Interviewer: Which surface of the target does the binder cover?

Designer: The target is CyaY, a bacterial protein involved in iron-sulfur cluster assembly. The helical minibinder lies across its beta sheet and the adjoining turns, where exposed hydrophobic side chains sit among polar ones. Every structure and outcome here is a computational prediction, and none comes from an assay.

Interviewer: The target sequence is MDESEFNQKVDELLTTIEDIIDEIIEEQDLDIDFETAGGILTLQFEDSSRIIINRQTPLRQIWVATRSGGFHFAFHPENNQWREEKTGAELFAELSRHCSASAGNDVVLEV

The binder starts as SPSYRSPEEIFEIVMQIFDEIEEERGIRFPDGDPDERRDFVRELRRRVRAKGVSEEDVERFVNRLVDVMLP

This is the structural model for those sequences.
Amino acid sequence: MDESEFNQKVDELLTTIEDIIDEIIEEQDLDIDFETAGGILTLQFEDSSRIIINRQTPLRQIWVATRSGGFHFAFHPENNQWREEKTGAELFAELSRHCSASAGNDVVLEV
Amino acid sequence: SPSYRSPEEIFEIVMQIFDEIEEERGIRFPDGDPDERRDFVRELRRRVRAKGVSEEDVERFVNRLVDVMLP
């Protein structure tokens, strides 16, 4: 995957996450703030916990920093998914798990 | 030292160095005792500064990452 394709997929991903979070806030009346500044997406929860989502362009990866550590995801074009290389875990499933833990409610990011 | 760097580029530098330290030490941050965690963060700051990142940006972006992982 070349750099242009990677950046396009990342931009789509970040937009998708923001749109889903907006819907969850509205539908579930949850107190989640988000901000994208300089291409870095930060989620902040009522308990002051944060999740940071940023690209690592040279590696063609997304990293996600959480209370549980940092996780690295690569794009898999065959099924249009971001997956963690070590575990195969799908990004939205992992974000749902981390967001649910931080929010104290079921938060499901469906794409 | 390189000229202007965007916030995204600075975070890429921080994360690359973070990954390098984890691999060199064979650990996963924030595992370990408090002294090991403090030493990890100290080394991370030192290497990010060595890449020519300003002291203000080192504090901002390294602390931002650490605050996520060590709430």
């Amino acid at each position: 995957m070349d750099e242009s394709e990677f950046n396009q997929k990342v931009d789509e991903l970040l937009t998708t996450i923001e749109d889903i979070i907006d819907e969850i806030i509205e539908e579930q009346d949850l107190d989640i703030d988000f901000e994208t500044a300089g291409g870095i997406l930060t989620l902040q929860f009522e308990d002051s916990s944060r999740i940071i989502i940023n690209r690592q362009t040279p590696l063609r990866q997304i990293w996600v920093a959480t209370r549980s550590g940092g996780f690295h995801f690569a794009f898999h074009p065959e099924n249009n998914q971001w997956r963690e290389e070590k575990t195969g875990a799908e990004l939205f499933a992992e974000l749902s798990r981390h967001c649910s833990a931080s929010a104290g409610n079921d938060v499901v990011l469906e794409v | 030292s390189p000229s202007y760097r965007s916030p995204e580029e600075i975070f890429e530098i921080v994360m690359q160095i973070f990954d390098e330290i984890e691999e060199e030490r064979g650990i996963r941050f924030p595992d370990g005792d408090p002294d090991e965690r403090r030493d990890f963060v100290r080394e991370l700051r030192r290497r990010v500064r060595a890449k020519g990142v300003s002291e203000e940006d080192v504090e901002r972006f390294v602390n931002r990452l650490v605050d996520v992982m060590l709430p």

What does V68Y do, in the binder's third helix?

Designer: Predicted affinity falls. Val68 fits against the target's Arg50, Ile52, Ala65 and Thr66, whereas the tyrosine variant cannot be placed reliably. The ring may be too large for that space.

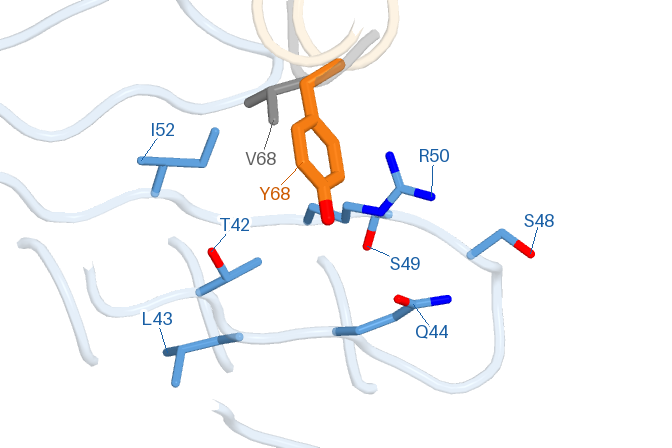
V68Y overlaid on the earlier pose near target Arg50 and Ile52, with old side chains gray, new ones orange and target residues blue. These views use one predicted model apiece and draw its polar contacts as dashes; the description keeps to bonds found in a majority of the models.

Interviewer: What about R28Q, R64W and M69S together?

Designer: That variant is predicted to bind more weakly. Originally, the binder's loop residue Arg28 hydrogen-bonds to the backbone of target Gly70, Arg64 hydrogen-bonds to target Thr42, and Met69 rests on target Ala65 and Gly69. The new pose is uncertain, and no single mutation can be blamed.

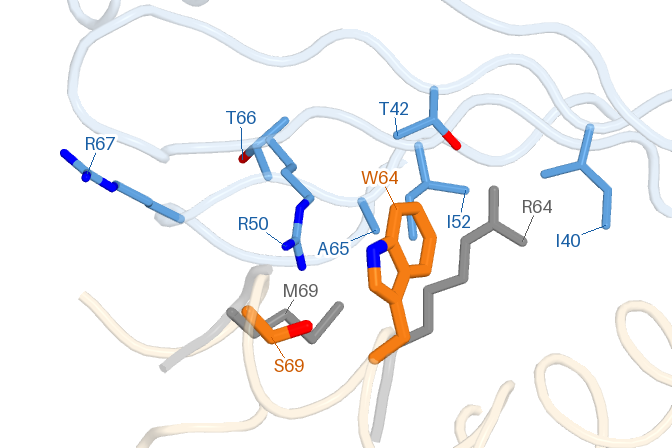
R64W and M69S overlaid on the earlier pose near target Thr42, Ile52 and Ala65.

Interviewer: And E8D, in the first helix?

Designer: It lowers predicted affinity. Glu8 forms a salt bridge with the target's Arg55 and lies against it. Aspartate keeps the charge but may be too short for that contact, though no dependable pose shows this.

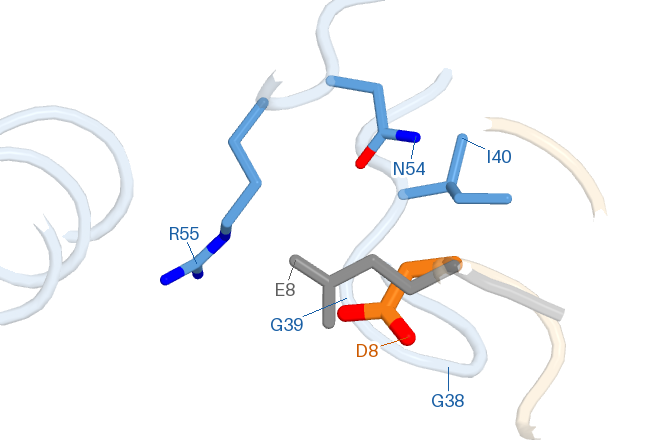
E8D beside target Asn54 and Arg55.

Interviewer: Suppose E8F comes with E12Y and P30V?

Designer: Predicted affinity falls, and the binder's placement is unclear. Aromatic rings replace Glu8, with its salt bridge, and Glu12, which hydrogen-bonds to target Thr57. The binder's Pro30 only grazes target Arg67, so the rings are likelier suspects.

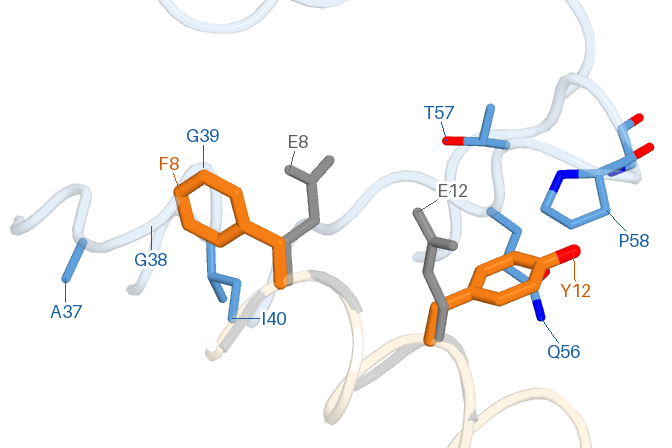
E8F and E12Y overlaid on the earlier pose near target Gly38, Gln56 and Thr57.

Interviewer: How does M15Y fare?

Designer: The prediction is weaker binding. Met15, in the first helix, nestles against the target's Gln56 and Trp63. A rigid ring may fit less well than a flexible chain, but the variant's pose is too uncertain to tell.

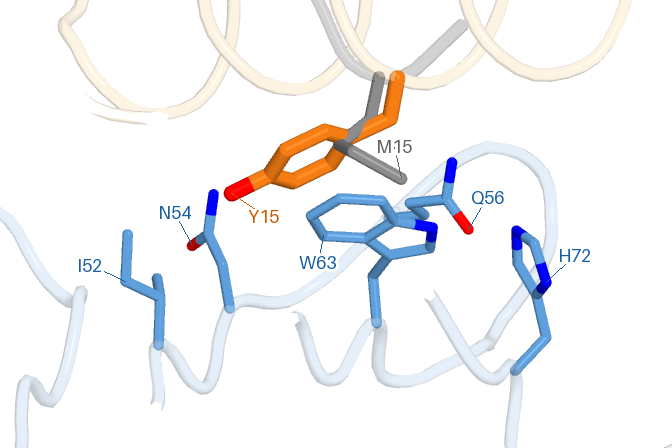
M15Y near target Gln56 and Trp63.

Interviewer: And D19A, one turn along?

Designer: Predicted affinity drops, again without a trustworthy pose. Asp19 hydrogen-bonds to the target's His72, which alanine's methyl group cannot do, and that may explain the loss.

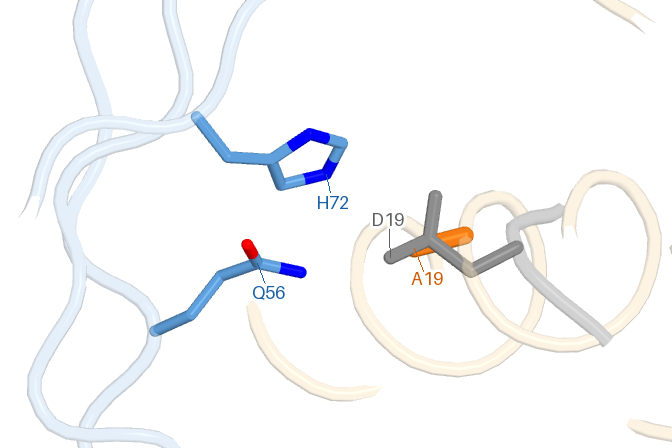
D19A near target Gln56 and His72.

Interviewer: What happens with E8Q?

Designer: Predicted affinity rises sharply, and this becomes the running best. Gln8 still lies against target Arg55, but the salt bridge is gone, as is the contact between binder Met15 and target Gln56. Those losses don't explain the gain. Since aspartate does poorly, I infer that the site prefers a long, neutral side chain.

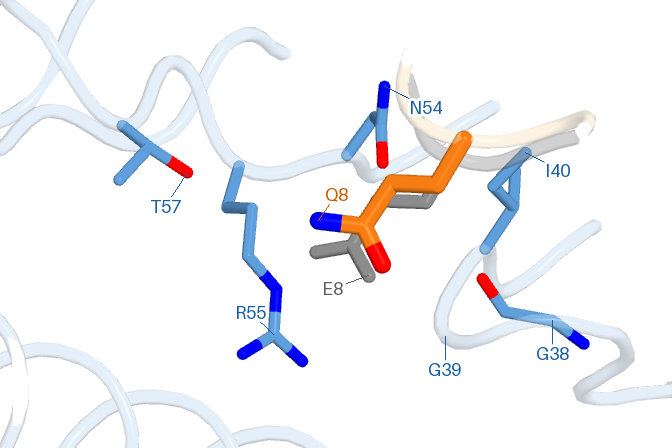
E8Q among target Gly38, Asn54 and Arg55.

Interviewer: On that background, what about F11M, Q16M and V68A?

Designer: The variant is predicted to bind more tightly, so all three carry forward. Met11 keeps phenylalanine's contacts with target Ile40 and Asn54 but leaves Ile52. Met16 reaches target Pro58, where glutamine only brushed Gln56. Ala68 retains target Arg50 and Ile52 while releasing Ala65 and Thr66.

The binder's Pro7 also settles on target Gly38, and the Gln8 backbone hydrogen-bonds to target Gly38 and Asn54. Smaller side chains may let the binder sit closer, but the credit belongs to the group.

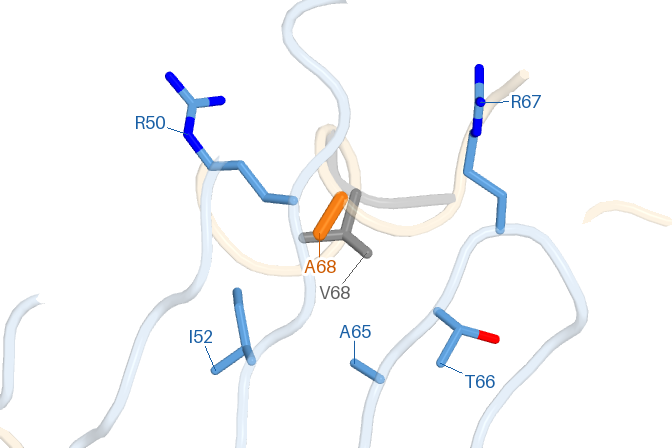
V68A near target Arg50, Ile52 and Ala65.

Interviewer: How about P7H, E12Y and R64F?

Designer: Predicted affinity falls steeply. His7 loses proline's contact with target Gly38. Tyr12 touches target Gln56 and Pro58 but drops glutamate's hydrogen bonds to Thr57. Phe64 rests on target Thr42 and Ile52, and its backbone bonds to Arg50, but the Thr42 hydrogen bond is gone. The binder's Gln8 also loses its backbone bonds, suggesting that the rings together unseat the first helix.

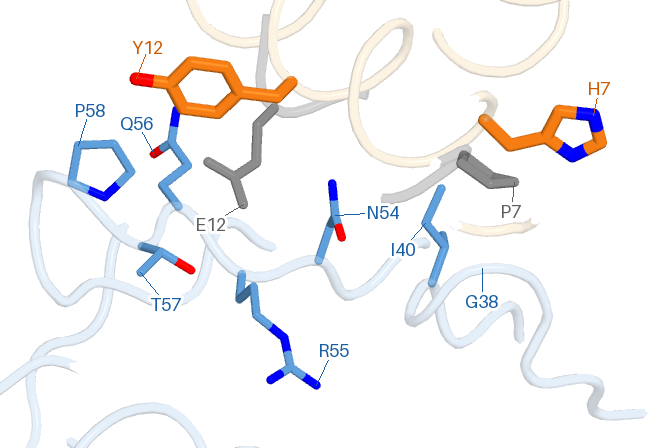
E12Y and P7H near target Gly38, Gln56 and Thr57.

Interviewer: And M15Y combined with F18W and D19T?

Designer: It is predicted to bind far more weakly. Tyr15 gains a hydrogen bond to target His72 but gives up methionine's contact with Asn54. Trp18 touches target Trp63 as phenylalanine did, while Thr19 loses aspartate's hold on Trp63 and His72. Farther away, the binder's Gln8 backbone bonds and Arg64's bond to target Thr42 vanish, so the added bulk may shift the whole binder.

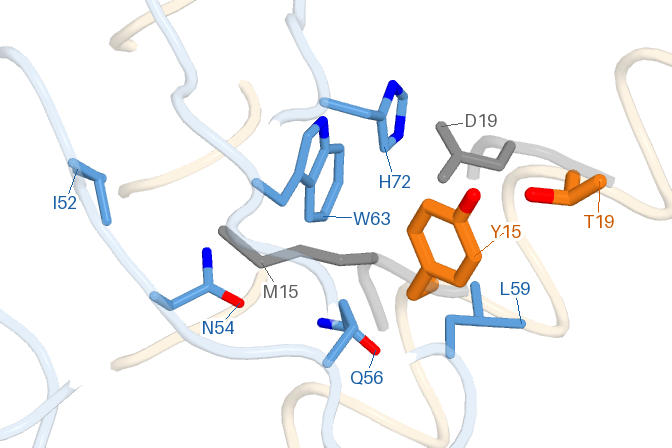
M15Y and D19T near target Asn54, Trp63 and His72.

Interviewer: What does M69F do alone?

Designer: Predicted affinity falls. The ring keeps methionine's contacts with target Ala65 and Gly69 and adds Trp63 and Gly70, while binder Asp67 gains a salt bridge with target Arg50. However, binder Ala68 moves from target Arg50 to Ala65, and binder Asp19 no longer lies against target His72. More contact need not mean a better fit.

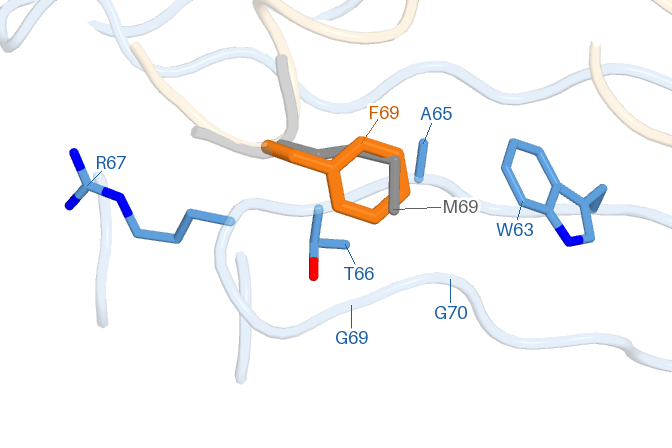
M69F near target Trp63, Ala65 and Gly69.

Interviewer: And E12S?

Designer: Predicted affinity rises, making this the running best. Glu12 spanned target Arg55, Gln56 and Thr57, whereas Ser12 hydrogen-bonds to Gln56 through both side chain and backbone. The binder's Gln8 gains a bond to the backbone of target Arg55, and Met16 reaches target Trp63. A small polar residue seems to suit this spot, even though binder Phe18 leaves target Trp63 and Asp19 leaves target His72.

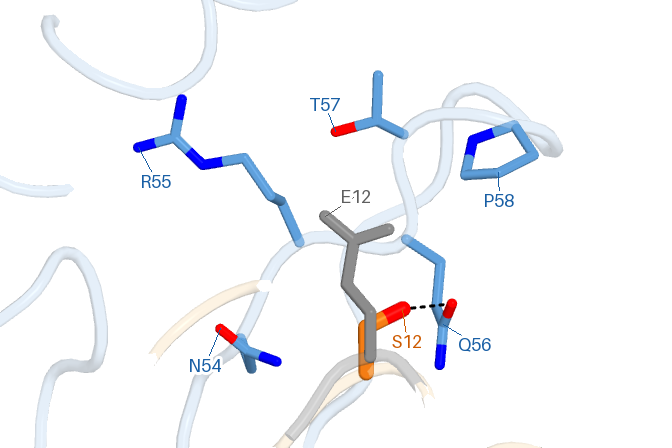
E12S beside target Arg55, Gln56 and Thr57.

Interviewer: What comes of M16N, R64T and D67R?

Designer: Binding is predicted to weaken. Asn16 loses methionine's contact with target Trp63, and Thr64 lacks arginine's hydrogen bond to target Thr42. Arg67 puts a positive charge near the target's Arg50, which aspartate only skimmed. Binder Asp19 regains its bond to target His72, but any of the three mutations could outweigh that.

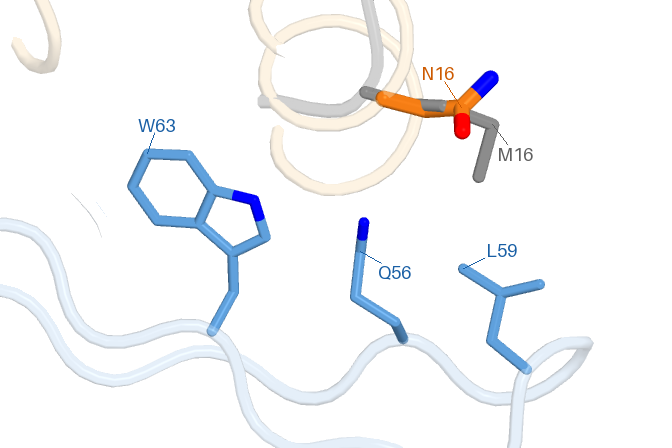
M16N near target Gln56, Leu59 and Trp63.

Interviewer: How does M69F behave with Ser12 in place?

Designer: Once more, predicted affinity falls. Phe69 adds target Thr66 to methionine's Ala65 and Gly69, and binder Asp67 again pairs with target Arg50. The contacts don't account for the decline, though methionine's flexibility may matter.

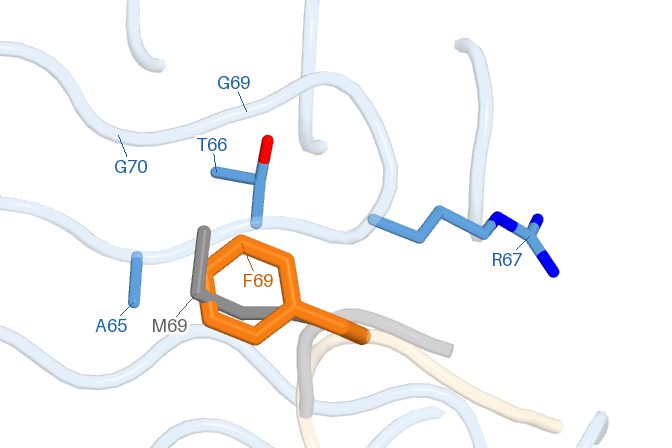
M69F near target Ala65, Thr66 and Gly69.

Interviewer: And P71N, at the binder's C-terminus?

Designer: Predicted affinity is essentially unchanged, so the running best keeps proline. Pro71 hardly meets target Arg67, and the Asn71 backbone hydrogen-bonds to it. A bond at such an exposed end probably offers little over one to water.

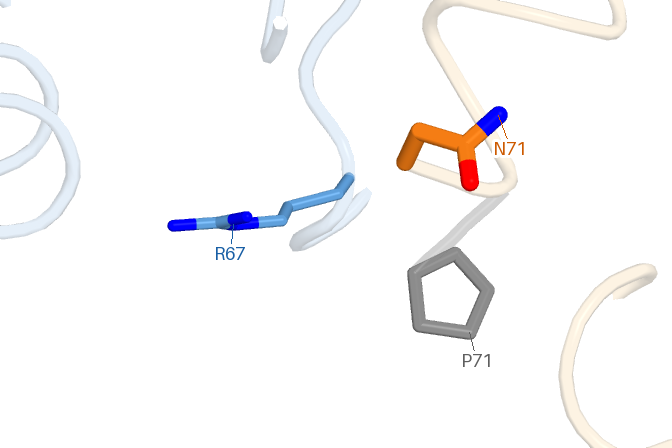
P71N beside target Arg67.

Interviewer: What about S12A, D19L and M69F together?

Designer: Predicted affinity plunges, and no convincing pose emerges. Ala12 lacks the hydroxyl that bonds to target Gln56, Leu19 replaces an aspartate lying on target Trp63, and Phe69 is already unfavorable alone. Their shares of the loss can't be separated.

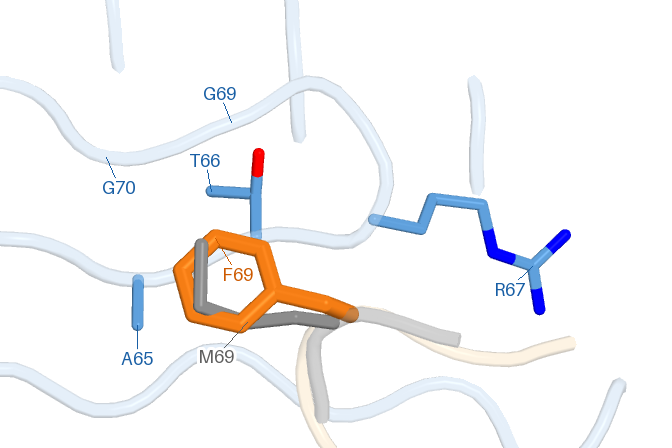
M69F overlaid on the earlier pose near target Ala65 and Gly69.

Interviewer: And Q8M?

Designer: Predicted affinity holds about level, and glutamine stays. Met8 loses the hydrogen bond to the backbone of target Arg55, but still lies against Gly39 and Arg55 and keeps its own backbone bonds to Gly38 and Asn54. That suggests a long, neutral chain matters more than the amide.

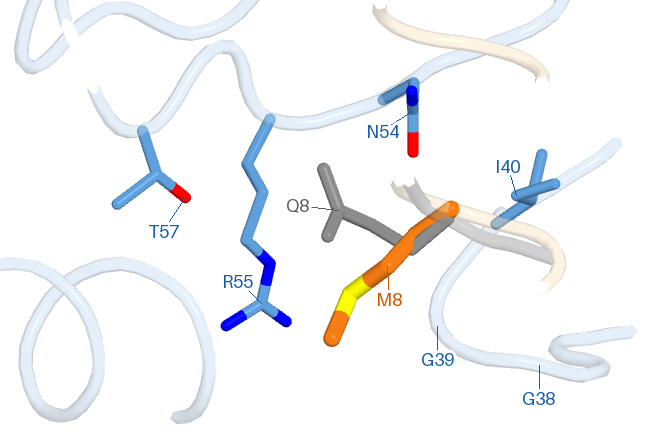
Q8M among target Gly38, Gly39, Asn54 and Arg55.

Interviewer: Which design is best overall?

Designer: The one carrying E8Q, F11M, E12S, Q16M and V68A. It is predicted to bind much more tightly than the start, with a confidently modelled interface.

Its sequence is SPSYRSPQEIMSIVMMIFDEIEEERGIRFPDGDPDERRDFVRELRRRVRAKGVSEEDVERFVNRLVDAMLP

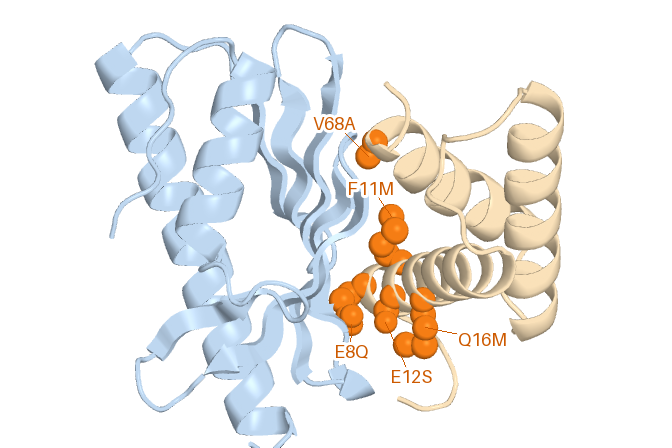
The final complex, with the target pale blue, the binder pale orange and side chains that differ from the start as orange spheres.

Interviewer: So what does this target want from a binder?

Designer: The predictions favor a first helix seated closely along the target's Gly38, Asn54, Arg55 and Gln56, with a long, neutral side chain at binder position 8 and a small polar one at 12. Methionines at binder positions 11, 15 and 16 cover the target's Ile40, Ile52 and Trp63, with Asp19 also on Trp63. In the third helix, the favored design has Arg64 bonding to target Thr42, a small residue at 68 over target Ile52, and Met69 on target Ala65 and Gly69.

The predictions argue against an acid at binder position 8 and against aromatic rings at 15, 68 and 69. Rings at 12 and 64, and a positive charge facing target Arg50, also look unpromising, though those appear only alongside other mutations.